Substitutions in a minibinder for a Streptococcus sanguinis NTP pyrophosphohydrolase

Target NTP pyrophosphohydrolase: MTVKLISHTLIEKEGKYLLIKRSKIKRGLPNVYPSYWDIPGGSVEENELPREAALREAMEEVNQKILIDKIIHEDSQFDASKDTVFTRLVYAGRITEQRDIILVP

Starting binder: MFEFVDFSGGLPVLFRFLYYQRNVRSMSPEERERYRRRLVEMIRRMARENPELAEFARMLLRILEEIDEELRR

A model of the two together, with the target as the first chain:
């Protein structure tokens, strides 16, 4: 059994929070949940800290540079098909500079 | 598609909704019905108590309907 971490950021701008609809193929792989609403985030990679993954995913997925505060939510699920526990860490974060929101294909 | 949504008072509802969306296909039909009923109750209560979240509540309810359609075919 494996445990994998997923980092998300609930990104705030002007009192509102960013949601995205996932329907994209990331790096040539199909999206596991192809038509659903989510908050930006993704798997913590090898040699990467969860906070680093949150920052990277914000830039990769939505073209945003953010500051991260604290963890505001955690949940975990066992995926029997992958023999893996996925633990999701959701950070509170905010946009630090004006950039267009760009959803990366 | 993306949206900036005012739901700061609705974070518990948001996280419960995301959990449901992510896990609904692995729930038994009975568990799914029970979870969905409670979630709808939470969404509607949120909207009643926080009129500024009414649009967010409507969005979540609409997505739940879409999930129901997907589960049928």
């Amino acid at each position: 059994m494996t445990v994998k971490l997923i980092s998300h950021t609930l990104i705030e701008k002007e009192g509102k929070y960013l949601l995205i609809k996932r329907s994209k193929i990331k790096r040539g792989l199909p999206n596991v949940y192809p038509s659903y609403w989510d908050i930006p985030g993704g798997s913590v990679e090898e040699n990467e800290l969860p906070r680093e993954a949150a920052l990277r995913e914000a830039m990769e997925e939505v073209n945003q540079k953010i500051l991260i505060d604290k963890i505001i939510h955690e949940d975990s699920q066992f995926d029997a098909s992958k023999d893996t526990v996925f633990t999701r860490l959701v950070y509170a974060g905010r946009i630090t500079e004006q950039r267009d929101i760009i959803l990366v294909p | 598609m993306f949206e900036f949504v005012d739901f700061s008072g609705g974070l518990p509802v948001l996280f419960r909704f995301l959990y449901y969306q992510r896990n609904v296909r692995s729930m038994s039909p009975e568990e799914r019905e029970r979870y969905r009923r409670r979630l709808v109750e939470m969404i509607r209560r949120m909207a009643r108590e926080n009129p500024e979240l009414a649009e967010f509540a409507r969005m979540l309810l609409r997505i739940l309907e879409e999930i129901d359609e997907e589960l049928r075919r």

All structures and binding effects described here are computed predictions, not measurements.

Design 1. Problem: The starting binder, our first working design, receives L to V at position 18 and I to V at 63. L18 grazes target W37 and D38, and I63 rests on target W37. What happens? Solution: This is expected to be a much weaker binder and is discarded. No reliable bound structure emerges; the shorter side chains may leave gaps around target W37.

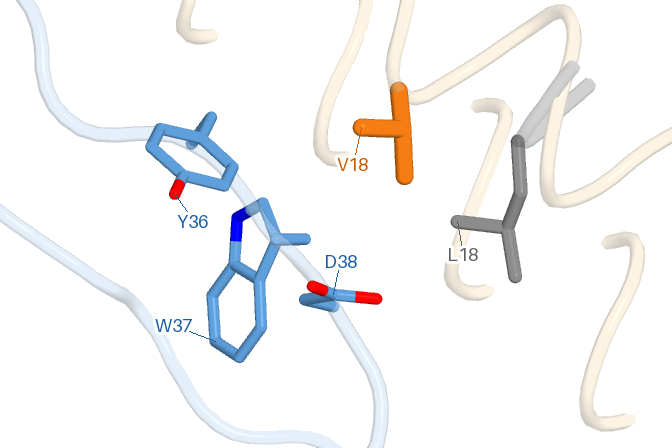
L to V at position 18 near target Y36, W37 and D38, with the old side chain gray, the new one orange and target residues blue. Dashes in these pictures mark polar contacts in a single prediction; the discussion ignores those that don't recur across predictions.

Design 2. Problem: Three substitutions add charge to the first helix: L to E at 11, L to R at 14 and Q to E at 21. L11 contacts target L10, L14 brushes target L10 and L19, and Q21 meets target Y36 and hydrogen-bonds to the W37 backbone. How does binding respond? Solution: The set is predicted to be very harmful and is dropped. Its placement is uncertain, perhaps because charges suit the target's leucine patch poorly.

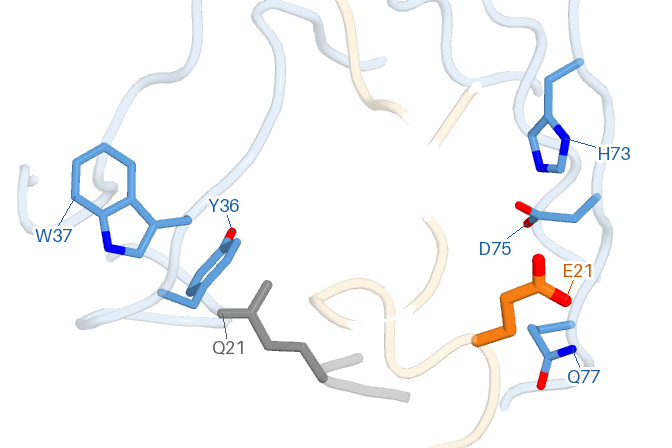
Q to E at 21, overlaid on the earlier pose, near target Y36, W37 and H73.

Design 3. Problem: Binder L11 touches target L10, and M59, in the third helix, touches target W37. What follows from L to F at 11 and M to F at 59? Solution: This is expected to be a stronger binder and becomes the working design. Keeping the old contacts, F11 adds target Y17 and I72, and F59 adds target L19. The rings probably cover more hydrophobic surface, though their contributions cannot be separated.

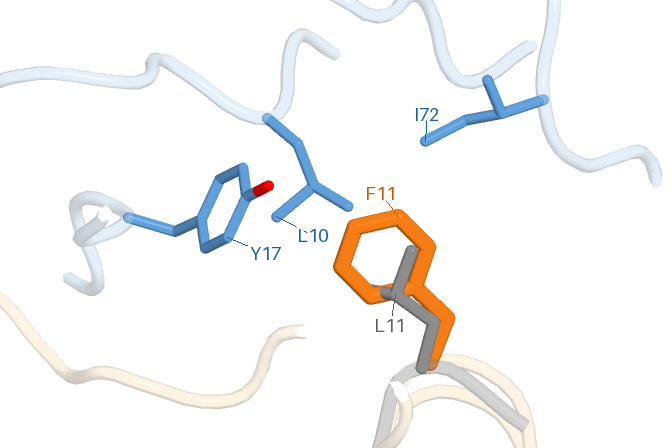
L to F at 11 with target L10, Y17 and I72.

Design 4. Problem: Consider D to P at loop position 6, F to V at 15 and E to K at 70. D6 skims target G15 and K16, F15 lies against target L10, H73 and V90, and E70 meets target P34. What is the effect? Solution: A much weaker binder is expected, so the working design stays. V15 retains only target H73, and binder F2, F4 and F7 each lose a contact. A gap at 15 or a proline-constrained loop could be responsible.

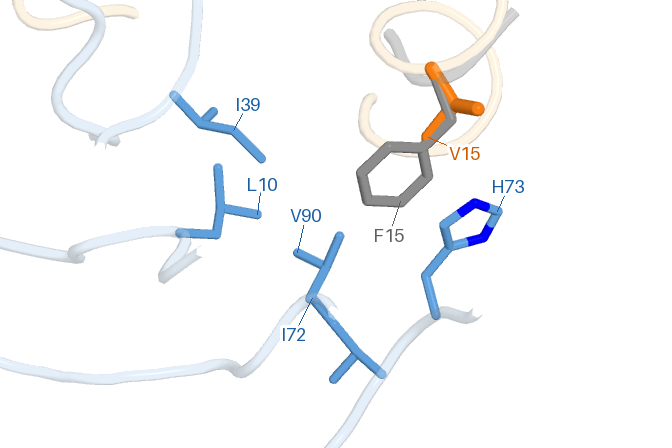
F to V at 15 with target L10, H73 and V90.

Design 5. Problem: In the first helix, Q21 hydrogen-bonds to the target's W37 backbone and R25 rests on target P34. How do Q to P at 21 and R to Y at 25 fare? Solution: The pair is predicted to be harmful and is set aside. The binder shifts, with P21 meeting target F86 and Y25 finding no lasting partner. Proline cannot make glutamine's hydrogen bond and may distort the helix.

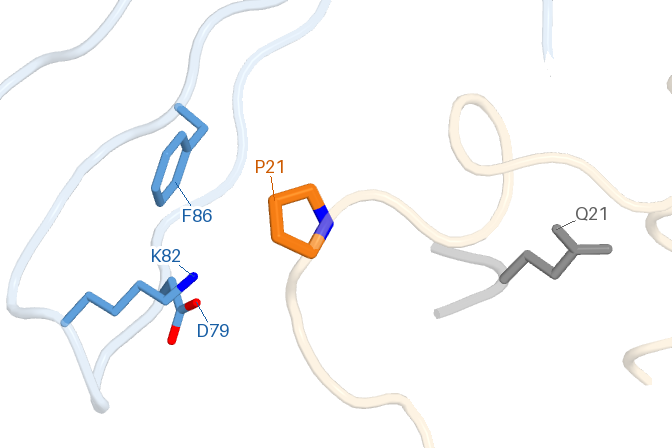
Q to P at 21, with the old binder overlaid on the new pose, near target D79, K82 and F86.

Design 6. Problem: F4, on the binder's strand, sits among target K13, K16, Y17, L18, I95 and I101, while D6 grazes target G15 and K16. What do F to W at 4 and D to N at 6 do? Solution: Together they are predicted to be helpful and are carried forward. W4 adds target I11, while N6 stays peripheral. The larger ring plausibly fills the pocket better, although removing a charge may also matter.

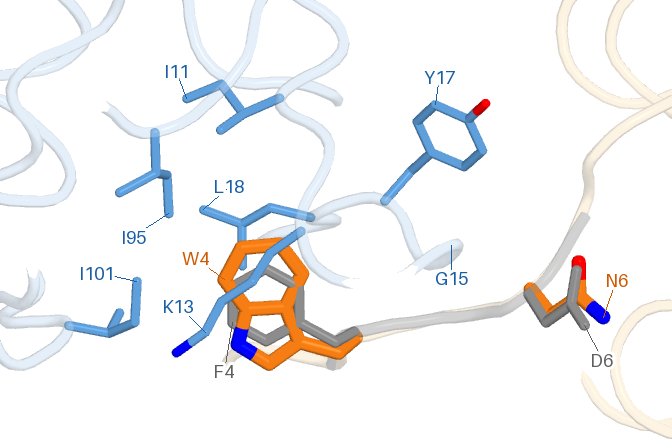
F to W at 4 and D to N at 6, near target I11, G15, Y17 and I95.

Design 7. Problem: Binder F15 spans target L10, H73 and V90, and I63 contacts target W37. What about F to L at 15 with I to F at 63? Solution: This is expected to be a weaker binder and is not kept. F63 adds target K21, but L15 holds only target H73, and binder R22 loses its salt bridge to target D75. Like valine, leucine seems too small at 15.

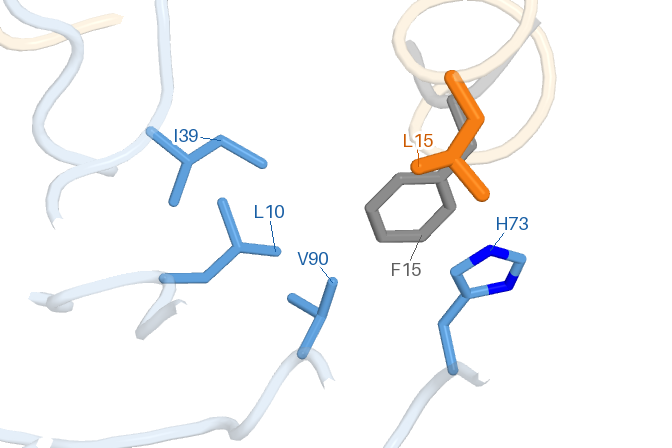
F to L at 15 with target L10, H73 and V90.

Design 8. Problem: The first helix takes L to R at 18 and N to S at 23. L18 lightly touches target W37 and D38, and N23 hydrogen-bonds to target Q77. What results? Solution: The pair is predicted to be very harmful and is abandoned. Yet S23 keeps its bond, and R18 bonds to target H8, forms a salt bridge with D38 and touches I39. These contacts do not explain the result; burying arginine may cost more than it returns.

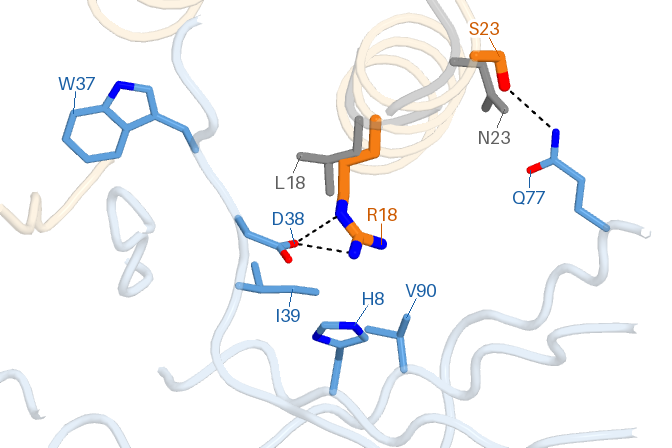
L to R at 18 and N to S at 23, near target H8, D38, I39 and Q77.

Design 9. Problem: Loop residue F7 contacts target L10, Y17 and L19, and F11 contacts target L10, Y17 and I72. How do F to W at 7 and F to Y at 11 affect binding? Solution: A weaker binder is expected, leaving the working design unchanged. W7 loses target L19 and Y11 loses target Y17, suggesting that these bulkier, more polar rings fit less well.

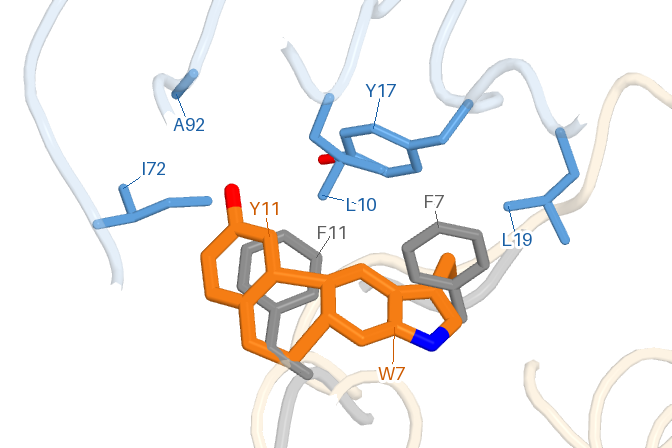
F to W at 7 and F to Y at 11, near target L10, Y17, L19 and I72.

Design 10. Problem: The substitutions are F to I at 7, R to Y at 25 and S to R at 26. F7 touches target L10, Y17 and L19, R25 touches target P34, and S26 has no consistent partner. What is the outcome? Solution: This is expected to be a stronger binder and becomes the working design. I7 retains target Y17 and L19, Y25 rests on target P34, and R26 forms a salt bridge with target D79. That charge pair may help, but no substitution is tested alone.

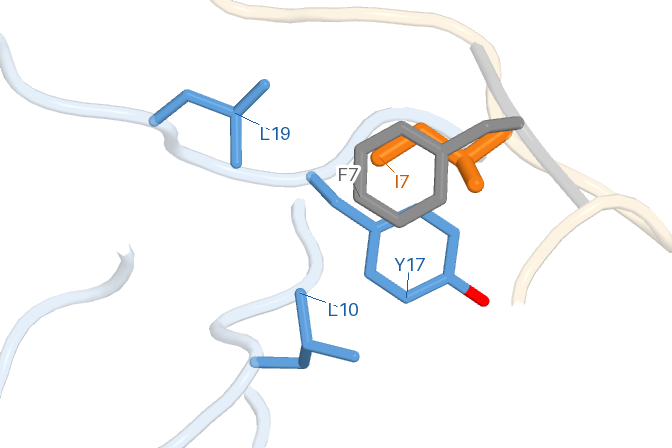
F to I at 7 with target L10, Y17 and L19.

Design 11. Problem: Binder W4 occupies the target pocket that includes I11, and loop residue S8 brushes target Y17. What comes of W to F at 4 and S to F at 8? Solution: The combination is predicted to be harmful and is dropped. F4 loses target I11 and F8 gains nothing. This supports tryptophan at 4, though position 8 may share the blame.

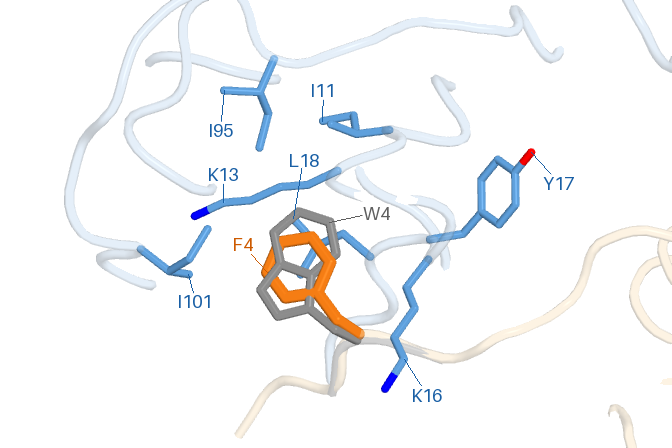
W to F at 4 with target I11, L18, I95 and I101.

Design 12. Problem: Binder E3 pairs its backbone with target L19 and leans on W37, while I7 contacts target Y17 and L19. How do E to D at 3 and I to W at 7 perform? Solution: A much weaker binder is expected, and neither is kept. D3 preserves its contacts, but W7 trades target L19 for L10. Tryptophan again seems a poor fit, while aspartate, which is less suited to strands, may also hurt.

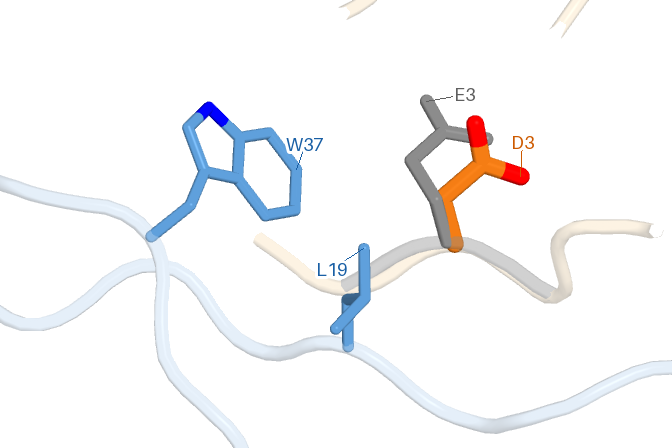
E to D at 3 with target L19 and W37.

Design 13. Problem: Take E to L at 3, I to L at 7 and F to L at 59. E3 and F59 both meet target L19 and W37, and I7 meets target Y17 and L19. What happens to binding? Solution: The trio is predicted to be harmful and is discarded. L3 keeps its contacts, L7 exchanges target L19 for L10, and L59 no longer reliably reaches the target. Lost hydrophobic packing is a likely cause.

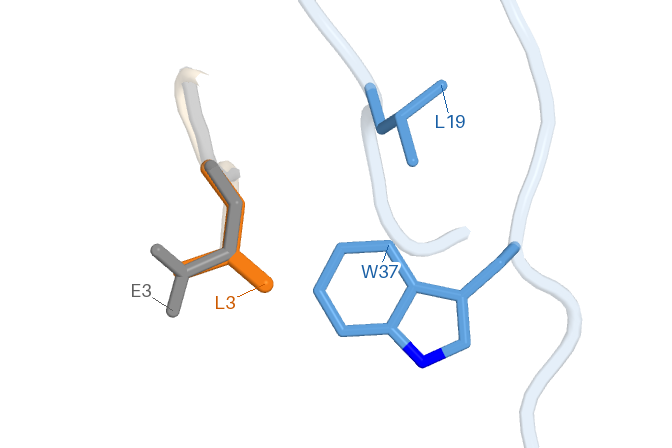
E to L at 3 with target L19 and W37.

Design 14. Problem: E to D at 3, beside target L19 and W37, accompanies R to L at 22. R22 forms a salt bridge with target D75 and lies against the like-charged R88. What is the effect? Solution: This is expected to be a much weaker binder, so the working design stands. D3 keeps its contacts, while L22 merely grazes target Q77. Losing the salt bridge may matter, as may the aspartate.

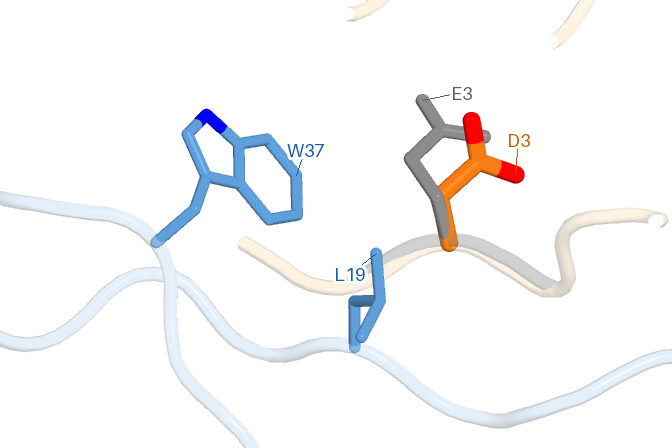
E to D at 3 beside target L19 and W37.

Design 15. Problem: Binder E3 contacts target L19 and W37, and N23 hydrogen-bonds to target Q77. What follows from E to D at 3 and N to V at 23? Solution: The pair is predicted to be very harmful and is set aside. No dependable bound structure is found. Valine cannot supply the hydrogen bond, but D3 is suspect too, since every design containing it fares badly.

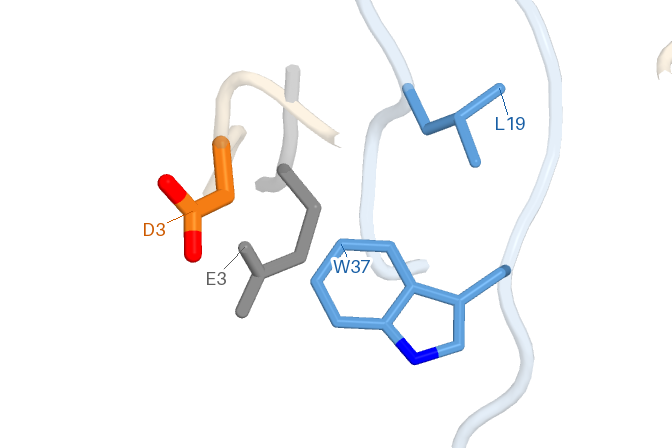
E to D at 3 near target L19 and W37.

Design 16. Problem: Strand residue V5 pairs its backbone with target Y17 and touches L19, and I7 rests on both. How do V to T at 5 and I to G at 7 fare? Solution: A much weaker binder is expected, and both are dropped. T5 retains its contacts, whereas G7 offers only a backbone hydrogen bond to target Y17. Glycine probably leaves a gap and loosens the loop.

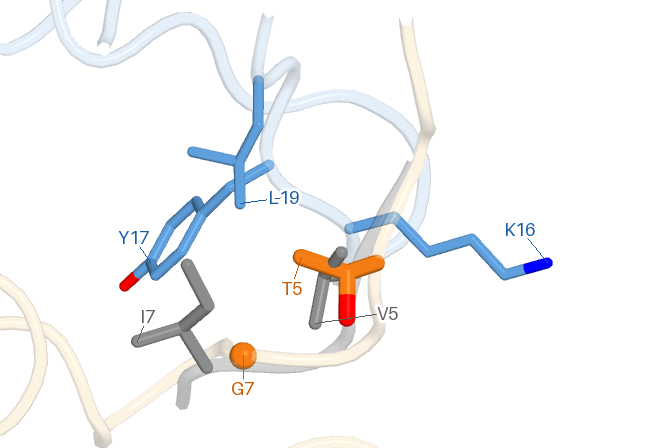
V to T at 5 and I to G at 7, near target K16, Y17 and L19.

Design 17. Problem: The first helix receives L to F at 14, R to D at 22 and Y to I at 25. L14 touches target L10, R22 pairs with target D75 beside R88, and Y25 rests on target P34. What results? Solution: The set is predicted to be harmful and is not adopted. F14 moves to target L19 and I39, D22 pairs with target R88, and I25 meets target Y33. Binder F11 and F15 each lose a contact, so the new interactions apparently fail to replace the old.

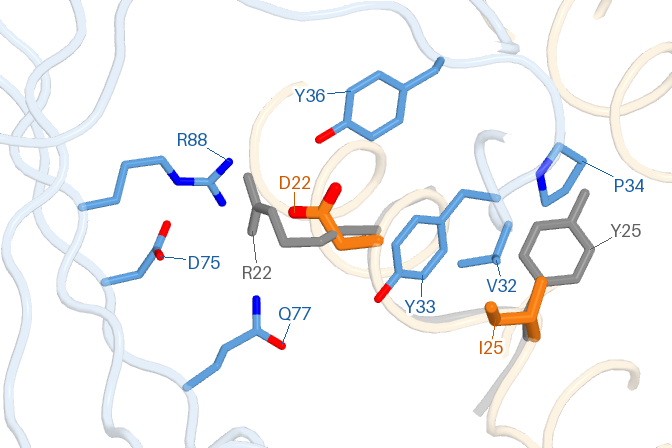
R to D at 22 and Y to I at 25, near target Y33, P34, D75 and R88.

Design 10 is the best overall. It includes the substitutions from designs 3 and 6 and is expected to be a much stronger binder than the start.

Final binder: MFEWVNISGGFPVLFRFLYYQRNVYRMSPEERERYRRRLVEMIRRMARENPELAEFARFLLRILEEIDEELRR

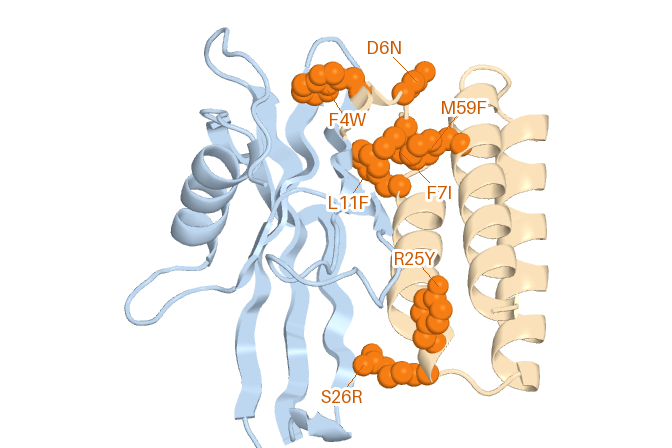
The final complex, with the target pale blue, the binder pale orange and side chains that differ from the start as orange spheres.

The predictions favor a binder strand whose positions 1, 3 and 5 pair with the backbone of target K21, L19 and Y17, with tryptophan at 4 reaching target I11. They favor hydrophobic packing nearby: isoleucine at 7 against target L19, phenylalanines at 11 and 15 around target L10, leucines at 14 and 18, and phenylalanine at 59 and isoleucine at 63 on target W37. Favored polar partners are binder Q21 for the target's W37 backbone, R22 for target D75, N23 for target Q77 and R26 for target D79.

The predictions disfavor charges at binder positions 11, 14 and 18, smaller side chains at 15 and 59, aspartate at 3, tryptophan or glycine at 7, and proline at 6 or 21. Because substitutions always come in groups, each single-position preference remains an inference.